The target is a YbjN domain-containing protein from Alphaproteobacteria, possibly one domain of it: MSTLLSSVEIRDNNPLDIVERVAGAADIPFERYNEEELLAAHYTGPWCEYEMWFAYSAEVDALEFRCGYDMKVPDERLADIHGLLALINENLWLGHFDLRQDERRPTWRHTFIFRGAPQPAEAQIEDVLGIALQECNRFYPAFQHVIWAGKSPREALDSALFETAGEA

The starting binder is a nanobody, numbered sequentially along its chain: QVQLVESGGGLVQAEGSLRLSCLVSGDGLGLGFLGWYRQAPGKQREFVARILSWGSIKYADSVRGRFTISKDNSKKTLYLQMGSLQPEDTAVYYCRLIRFGEYWGQGTQVTVSS

Structure prediction before any mutation:
Amino acid sequence: MSTLLSSVEIRDNNPLDIVERVAGAADIPFERYNEEELLAAHYTGPWCEYEMWFAYSAEVDALEFRCGYDMKVPDERLADIHGLLALINENLWLGHFDLRQDERRPTWRHTFIFRGAPQPAEAQIEDVLGIALQECNRFYPAFQHVIWAGKSPREALDSALFETAGEA
Amino acid sequence: QVQLVESGGGLVQAEGSLRLSCLVSGDGLGLGFLGWYRQAPGKQREFVARILSWGSIKYADSVRGRFTISKDNSKKTLYLQMGSLQPEDTAVYYCRLIRFGEYWGQGTQVTVSS
């Protein structure tokens, strides 16, 4: 006599469907690669184009999100960028910036895990998208200052926070 | 611009192994989201495997456990190690790069004889 529980098998929905709905409402048109279980989009930020990806890993019930800058870190600036990452990430409450050596592209990322639980809700997806854009908009100048202005990580962070704080 | 060149195809007996390579060249484009696809005679092109820039991998069900995708960023090369090959794996295999656009290689023929 538990027919309702057995008849409500929720796993027919793909969490990427939820992402598409949320992103569409925000006018972020992701391109969908169904068999690859990917969504990809370009977003025009205040400083540069962002490359955004959602990837669904059904085997482990995880939804990965990445938002990367349109920039590449040169070899001679890697040590300073690593230092900057540590300082920036200290200031984040959700997600983190990282830099893969094989890409050299600073990227904010966050992963939902939900095995044994419902897939992420629309509000959670909406929040992650908004936070990602806010943090990417906020910290891009710091990366620019290290890479192209030659500033130390602390100088670059201080300058970037002053610039974004002054935009009220 | 970006070019993808596959190699490593050939004729192999059932249960044999082959390793495919895909060299990515061009405007200093680093390795992005890379994948392998295949097209058997008279069939539509189908997904085989993909690897994301941070190492996340997905396989088609038909090849899981038998094929291994990998990449070597220093050599700008994507690999597909194919084991336990069956006649149904006979196809032209293509590599694909998905980054700010779509790039395909010309393909390499794999033929598995029974």

The site spans the target's helical E35 and E36, strand residues including Y33, L38, E51 and W53, and loop residues including D70, R100, D102 and E103. All structures and binding effects here are computed, not measured. Each variant is compared with the template, the best design so far, and every substitution is in the binder.

What happens when F33I, K58Y, R99Y and F100Y come together? The variant underperforms in silico. Binder F33 rested on target W53, K58 paired with target E37, and F100 lay against target H42 and E51. The new complex cannot be modelled reliably, and no single substitution can be blamed.

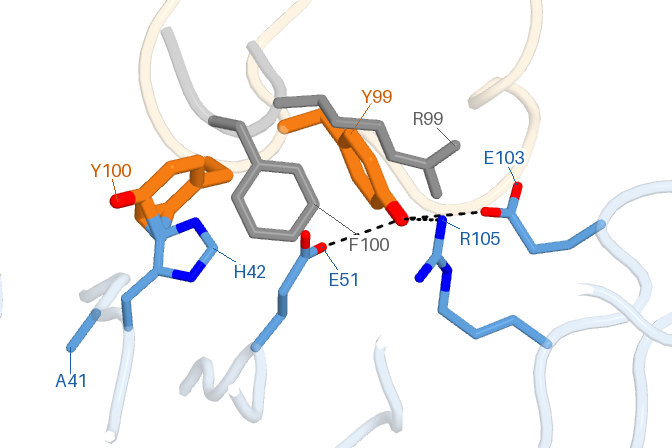
F100Y and R99Y near target H42, E51 and R105, with old side chains gray, new ones orange and target residues blue. In every panel, a dashed line is a polar contact in that particular model; some don't hold up in repeat predictions, and the text doesn't count them.

How about R50Q, L52G, R99L and F100R? This set is predicted to diminish binding. In CDR2, R50 hydrogen-bonded to the backbone of target E36 while L52 covered target L38. Shortening both may weaken that grip, but the variant's placement is too uncertain to say.

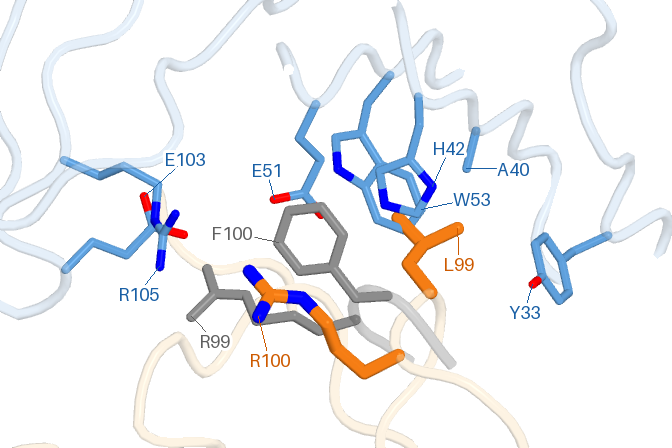
F100R and R99L, overlaid on the earlier pose, near target H42, E51 and R105.

What does S53R do alone? It underperforms in silico. This CDR2 serine hydrogen-bonded to target E103 and, through its backbone, to target R100. No dependable pose emerges with arginine, which may be too long for the spot.

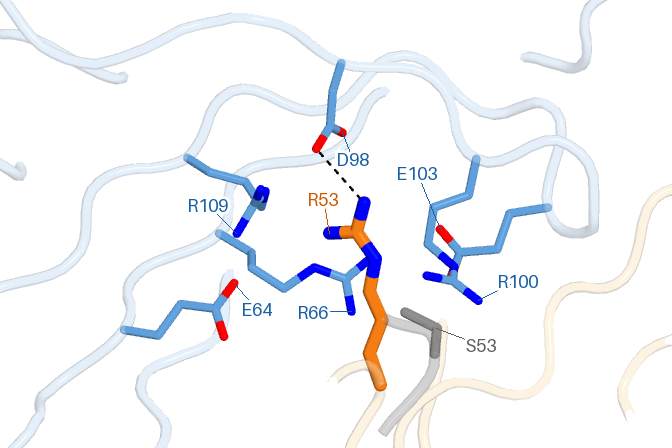
S53R near target R66, R100 and E103.

And F33S, R50G, W54E and K58Y? Together they are predicted to diminish binding, leaving the starting design as the template. Among the side chains removed is binder W54, which lay against target E64, R66 and R100 and hydrogen-bonded to E64. So much lost surface is plausibly costly, though the new pose is unresolved.

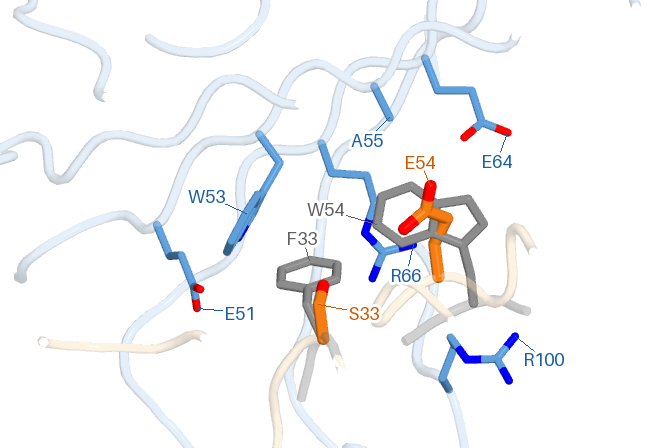
W54E and F33S, overlaid on the earlier pose, near target W53, E64 and R66.

Does G28Q in CDR1 matter? Predicted binding is essentially unchanged, and the template stays. Glutamine only grazes target K72, as glycine did.

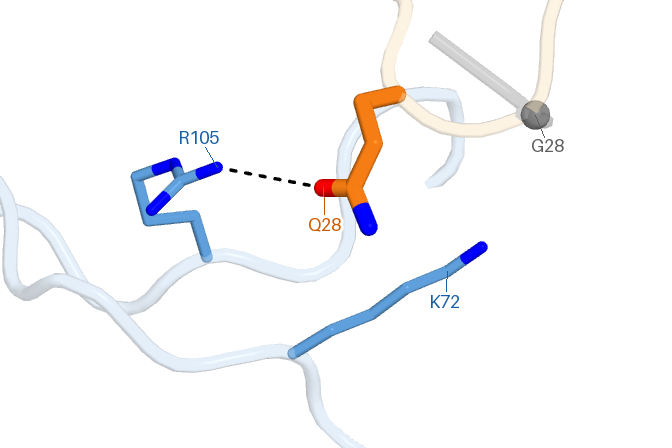
G28Q near target K72 and R105, with the old binder overlaid on the new pose.

What of G28A, L52D, R96K and F100G? The variant is level with the template in silico and is not kept. Binder K96 preserves the salt bridge to target E36. D52 gives up packing on target L38 and approaches the like-charged E64, while G100 trades ring packing for a backbone hydrogen bond to target E51. New hydrogen bonds to target R66 and E35 may offset the losses.

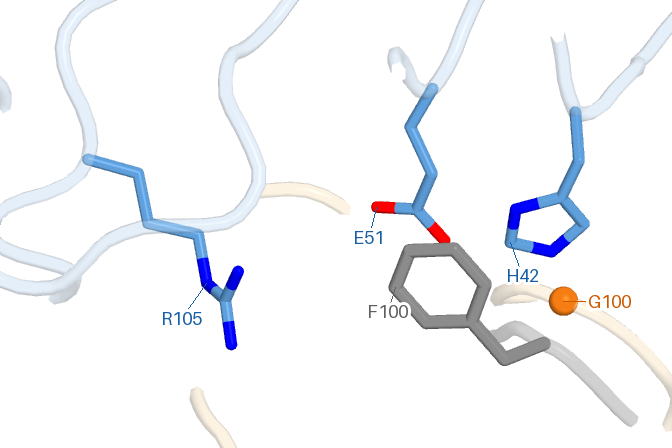
F100G near target H42, E51 and R105.

How does L31R in CDR1 fare? It is predicted to boost binding and enters the template. Leucine only brushed target D102 and E103, and arginine sits near the positive target R105, which hardly explains a gain. The benefit may be indirect: binder R99 is no longer close to R105, and F100 gains packing on target A40 and A41.

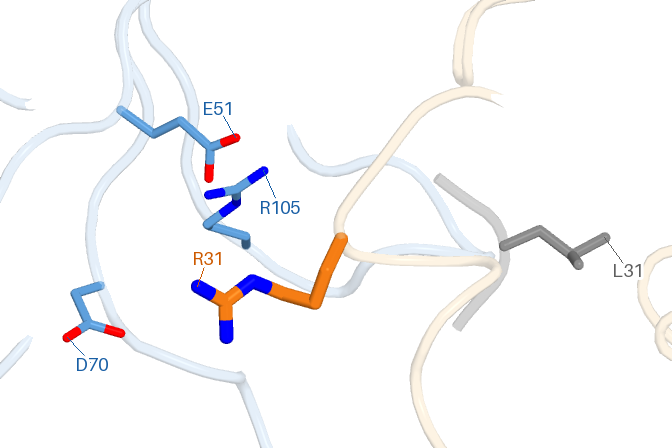
L31R near target E51, D70 and R105, with the old binder overlaid on the new pose.

What follows from R99Y alone, in CDR3? It outperforms the template in silico by a wide margin and is carried forward. Arginine offered a backbone hydrogen bond to target Y33. Tyrosine packs against target E51 and hydrogen-bonds to it, and binder R31 now forms a salt bridge with E51 too. A ring tipped with a hydroxyl seems to suit this glutamate, something the earlier combination containing R99Y concealed.

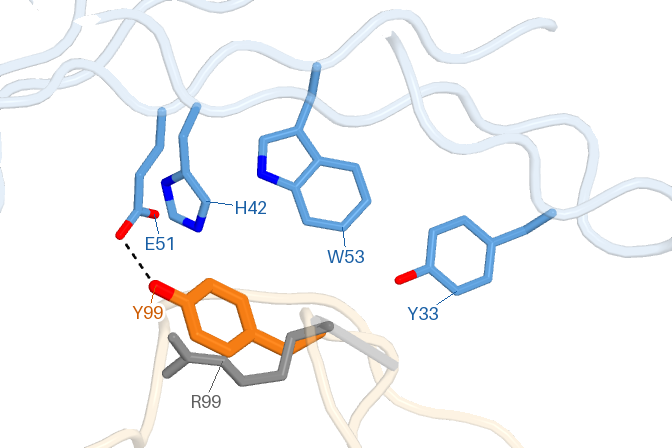
R99Y near target Y33, H42, E51 and W53.

What does G30N in CDR1 bring? It is predicted to diminish binding sharply. Glycine scarcely reached target D102, whereas asparagine packs on it and hydrogen-bonds to its backbone. But binder R31 loses its salt bridges to target E51 and D70, so the local gain may come at a neighbor's expense.

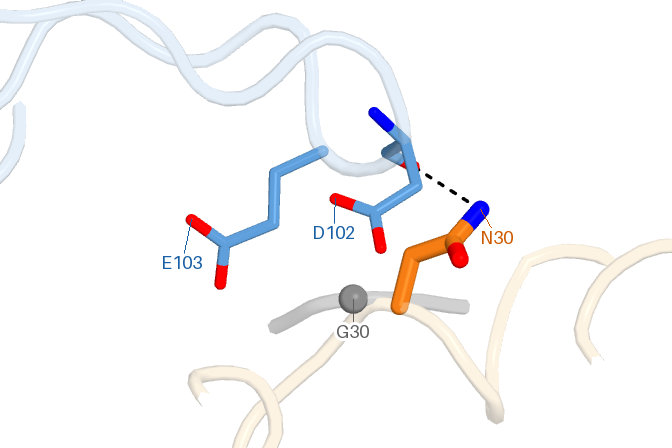
G30N near target D102 and E103.

And F100K in CDR3? The variant underperforms heavily in silico. Phenylalanine lay across target A40, A41 and H42, while lysine finds no lasting partner. The binder shifts and R31 again loses both salt bridges, suggesting that the ring helps seat this particular template.

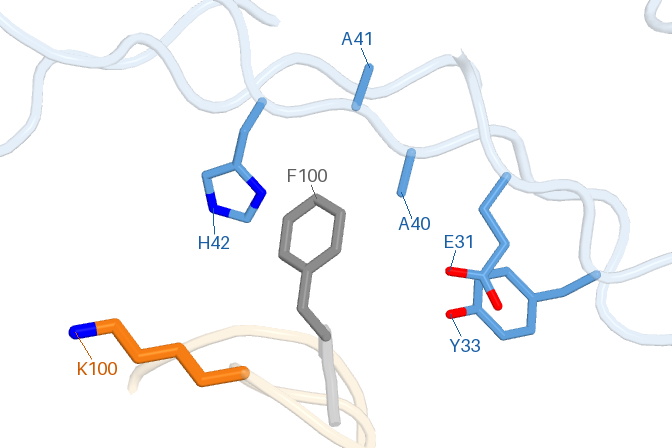
F100K near target A40, A41 and H42.

What if F100K comes with R31S, S56D and E102D? This is predicted to diminish binding greatly, so the template still carries only L31R and R99Y. In a shifted pose, binder K100 pairs with target D70 and S31 hydrogen-bonds to target R105. However, R31's salt bridges disappear, as do the hydrogen bonds from binder S56 to target S57 and E59 and from Y99 to target E51. Those losses probably outweigh the gains.

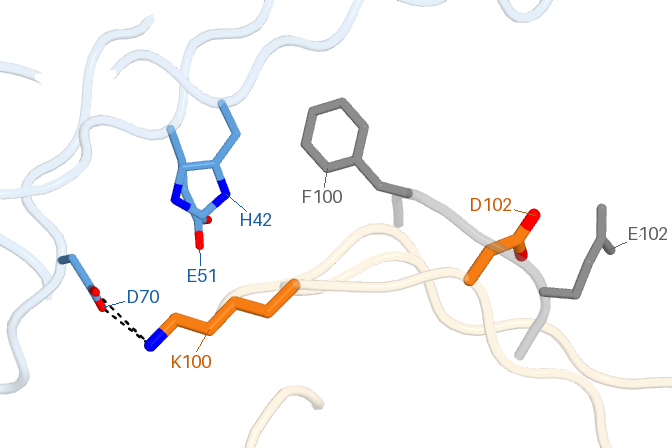
F100K and E102D near target H42, E51 and D70, with the old binder overlaid on the new pose.

What if F100K comes with G28L, G30N and F33M? The variant outperforms the template in silico, and all four substitutions are kept. Binder K100 pairs with target D70, N30 bonds to the backbone of target D102, and M33 covers target L38 and W53 as phenylalanine did. L28 has no stable contact. Binder R31 exchanges its salt bridges for a hydrogen bond to the backbone of target E103, and D27 pairs with target K72. Since G30N and F100K each did poorly alone, the gain appears to depend on the combination.

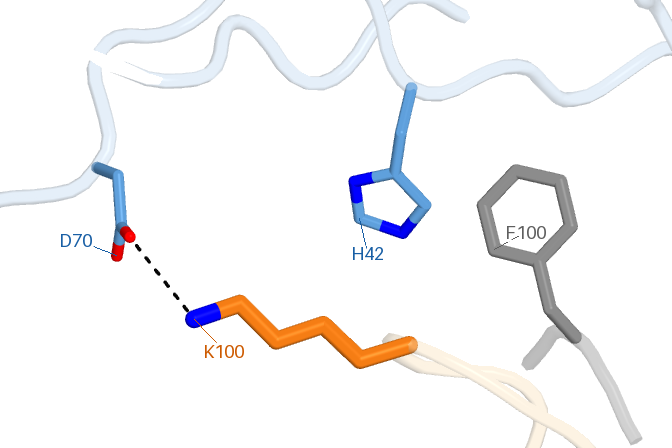
F100K near target H42 and D70, with the old binder overlaid on the new pose.

Does E102D in CDR3 count for anything alone? Predicted binding holds steady, and the template stays. Neither acidic side chain keeps in contact with the target, so its length probably matters little.

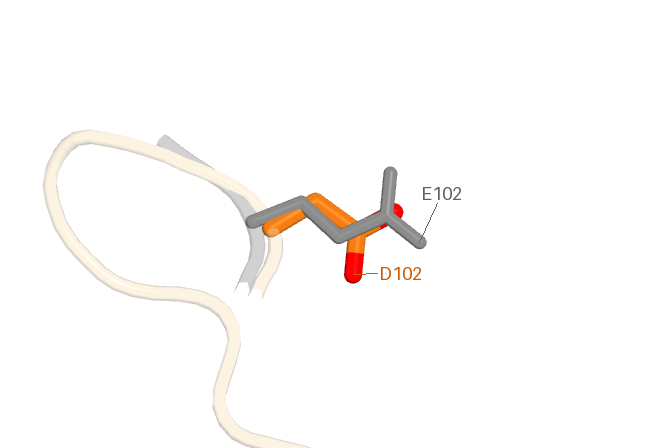
E102D, with no target residue close enough to draw.

What about I98V, also in CDR3? It matches the template in silico and is not adopted. Valine is one carbon smaller but still packs on target Y33.

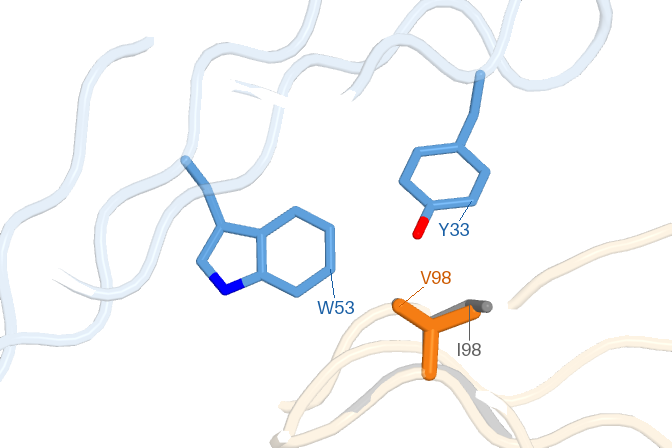
I98V near target Y33 and W53.

How does S53N compare? It is predicted to diminish binding. Asparagine retains serine's hydrogen bond to target E103 but loses the packing against it. Taken with S53R, this suggests that the position favors a small side chain.

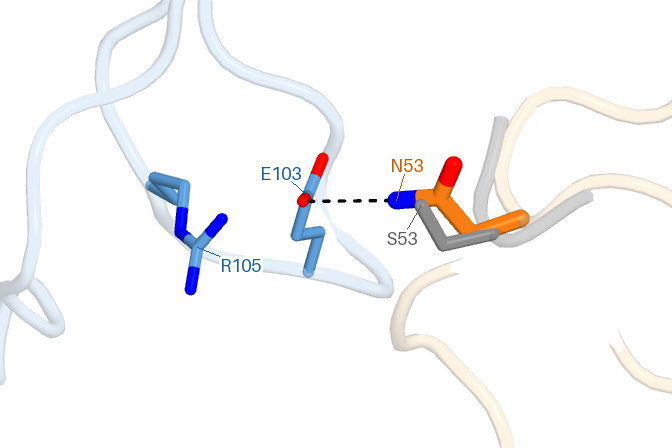
S53N near target E103 and R105.

What does L52F do next door? In silico it underperforms by a large margin. The ring keeps leucine's contact with target L38 and reaches target A55, but binder M33 loses its own packing on L38. Crowding is a plausible cause, since the smaller aspartate was tolerated in an earlier combination.

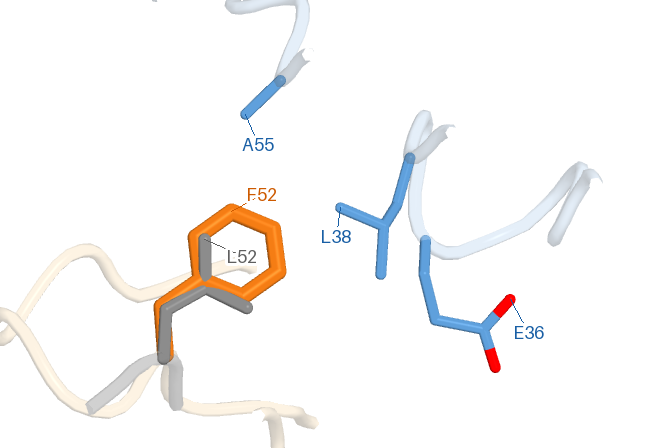
L52F near target E36, L38 and A55.

And D27Y in CDR1? Predicted binding is about the same, and the template stays. The salt bridge to target K72 gives way to a glancing touch, so that pairing appears dispensable.

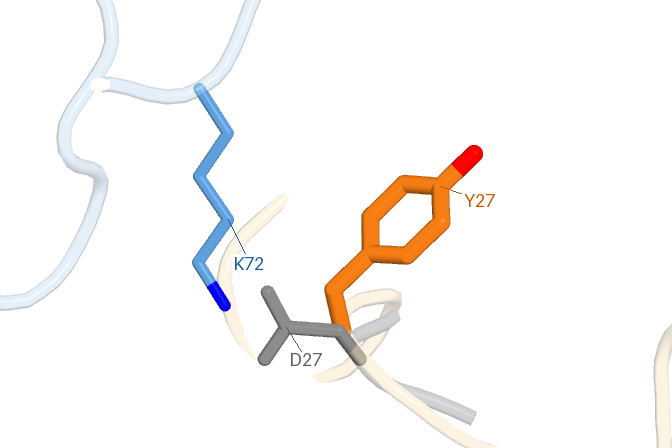
D27Y near target K72.

The best design overall carries G28L, G30N, L31R, F33M, R99Y and F100K. It far outperforms the starting nanobody in silico, and its interface is modelled with confidence.

Its sequence is: QVQLVESGGGLVQAEGSLRLSCLVSGDLLNRGMLGWYRQAPGKQREFVARILSWGSIKYADSVRGRFTISKDNSKKTLYLQMGSLQPEDTAVYYCRLIYKGEYWGQGTQVTVSS

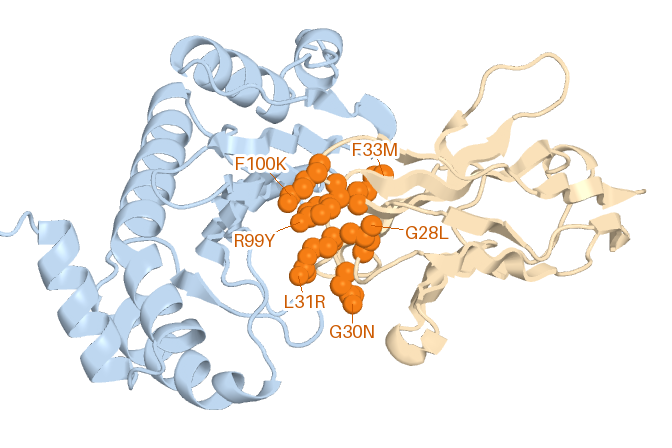
The final complex, with the target pale blue, the binder pale orange and side chains that differ from the start as orange spheres.

So what does this target want? The predictions favor positive and hydrogen-bonding side chains facing its acidic residues: binder Y37, R50 and R96 around target E36, and K58 at target E37. They favor hydrophobic cover of target Y33, L38 and W53, supplied by binder I98 (or valine), L52 and M33, with binder W54 spread across target E64, R66 and R100. Most of these contacts were never probed singly.

The clearest predicted gains come from arginine at binder position 31 and, above all, tyrosine at 99 against target E51. Binder N30 at target D102 and K100 at target D70 are favored only in combination, alongside L28 and M33. Binder positions 27, 28 and 102 look tolerant. The predictions argue against enlarging binder S53, putting a bulky ring at 52, or accepting a new contact without checking what its neighbors lose.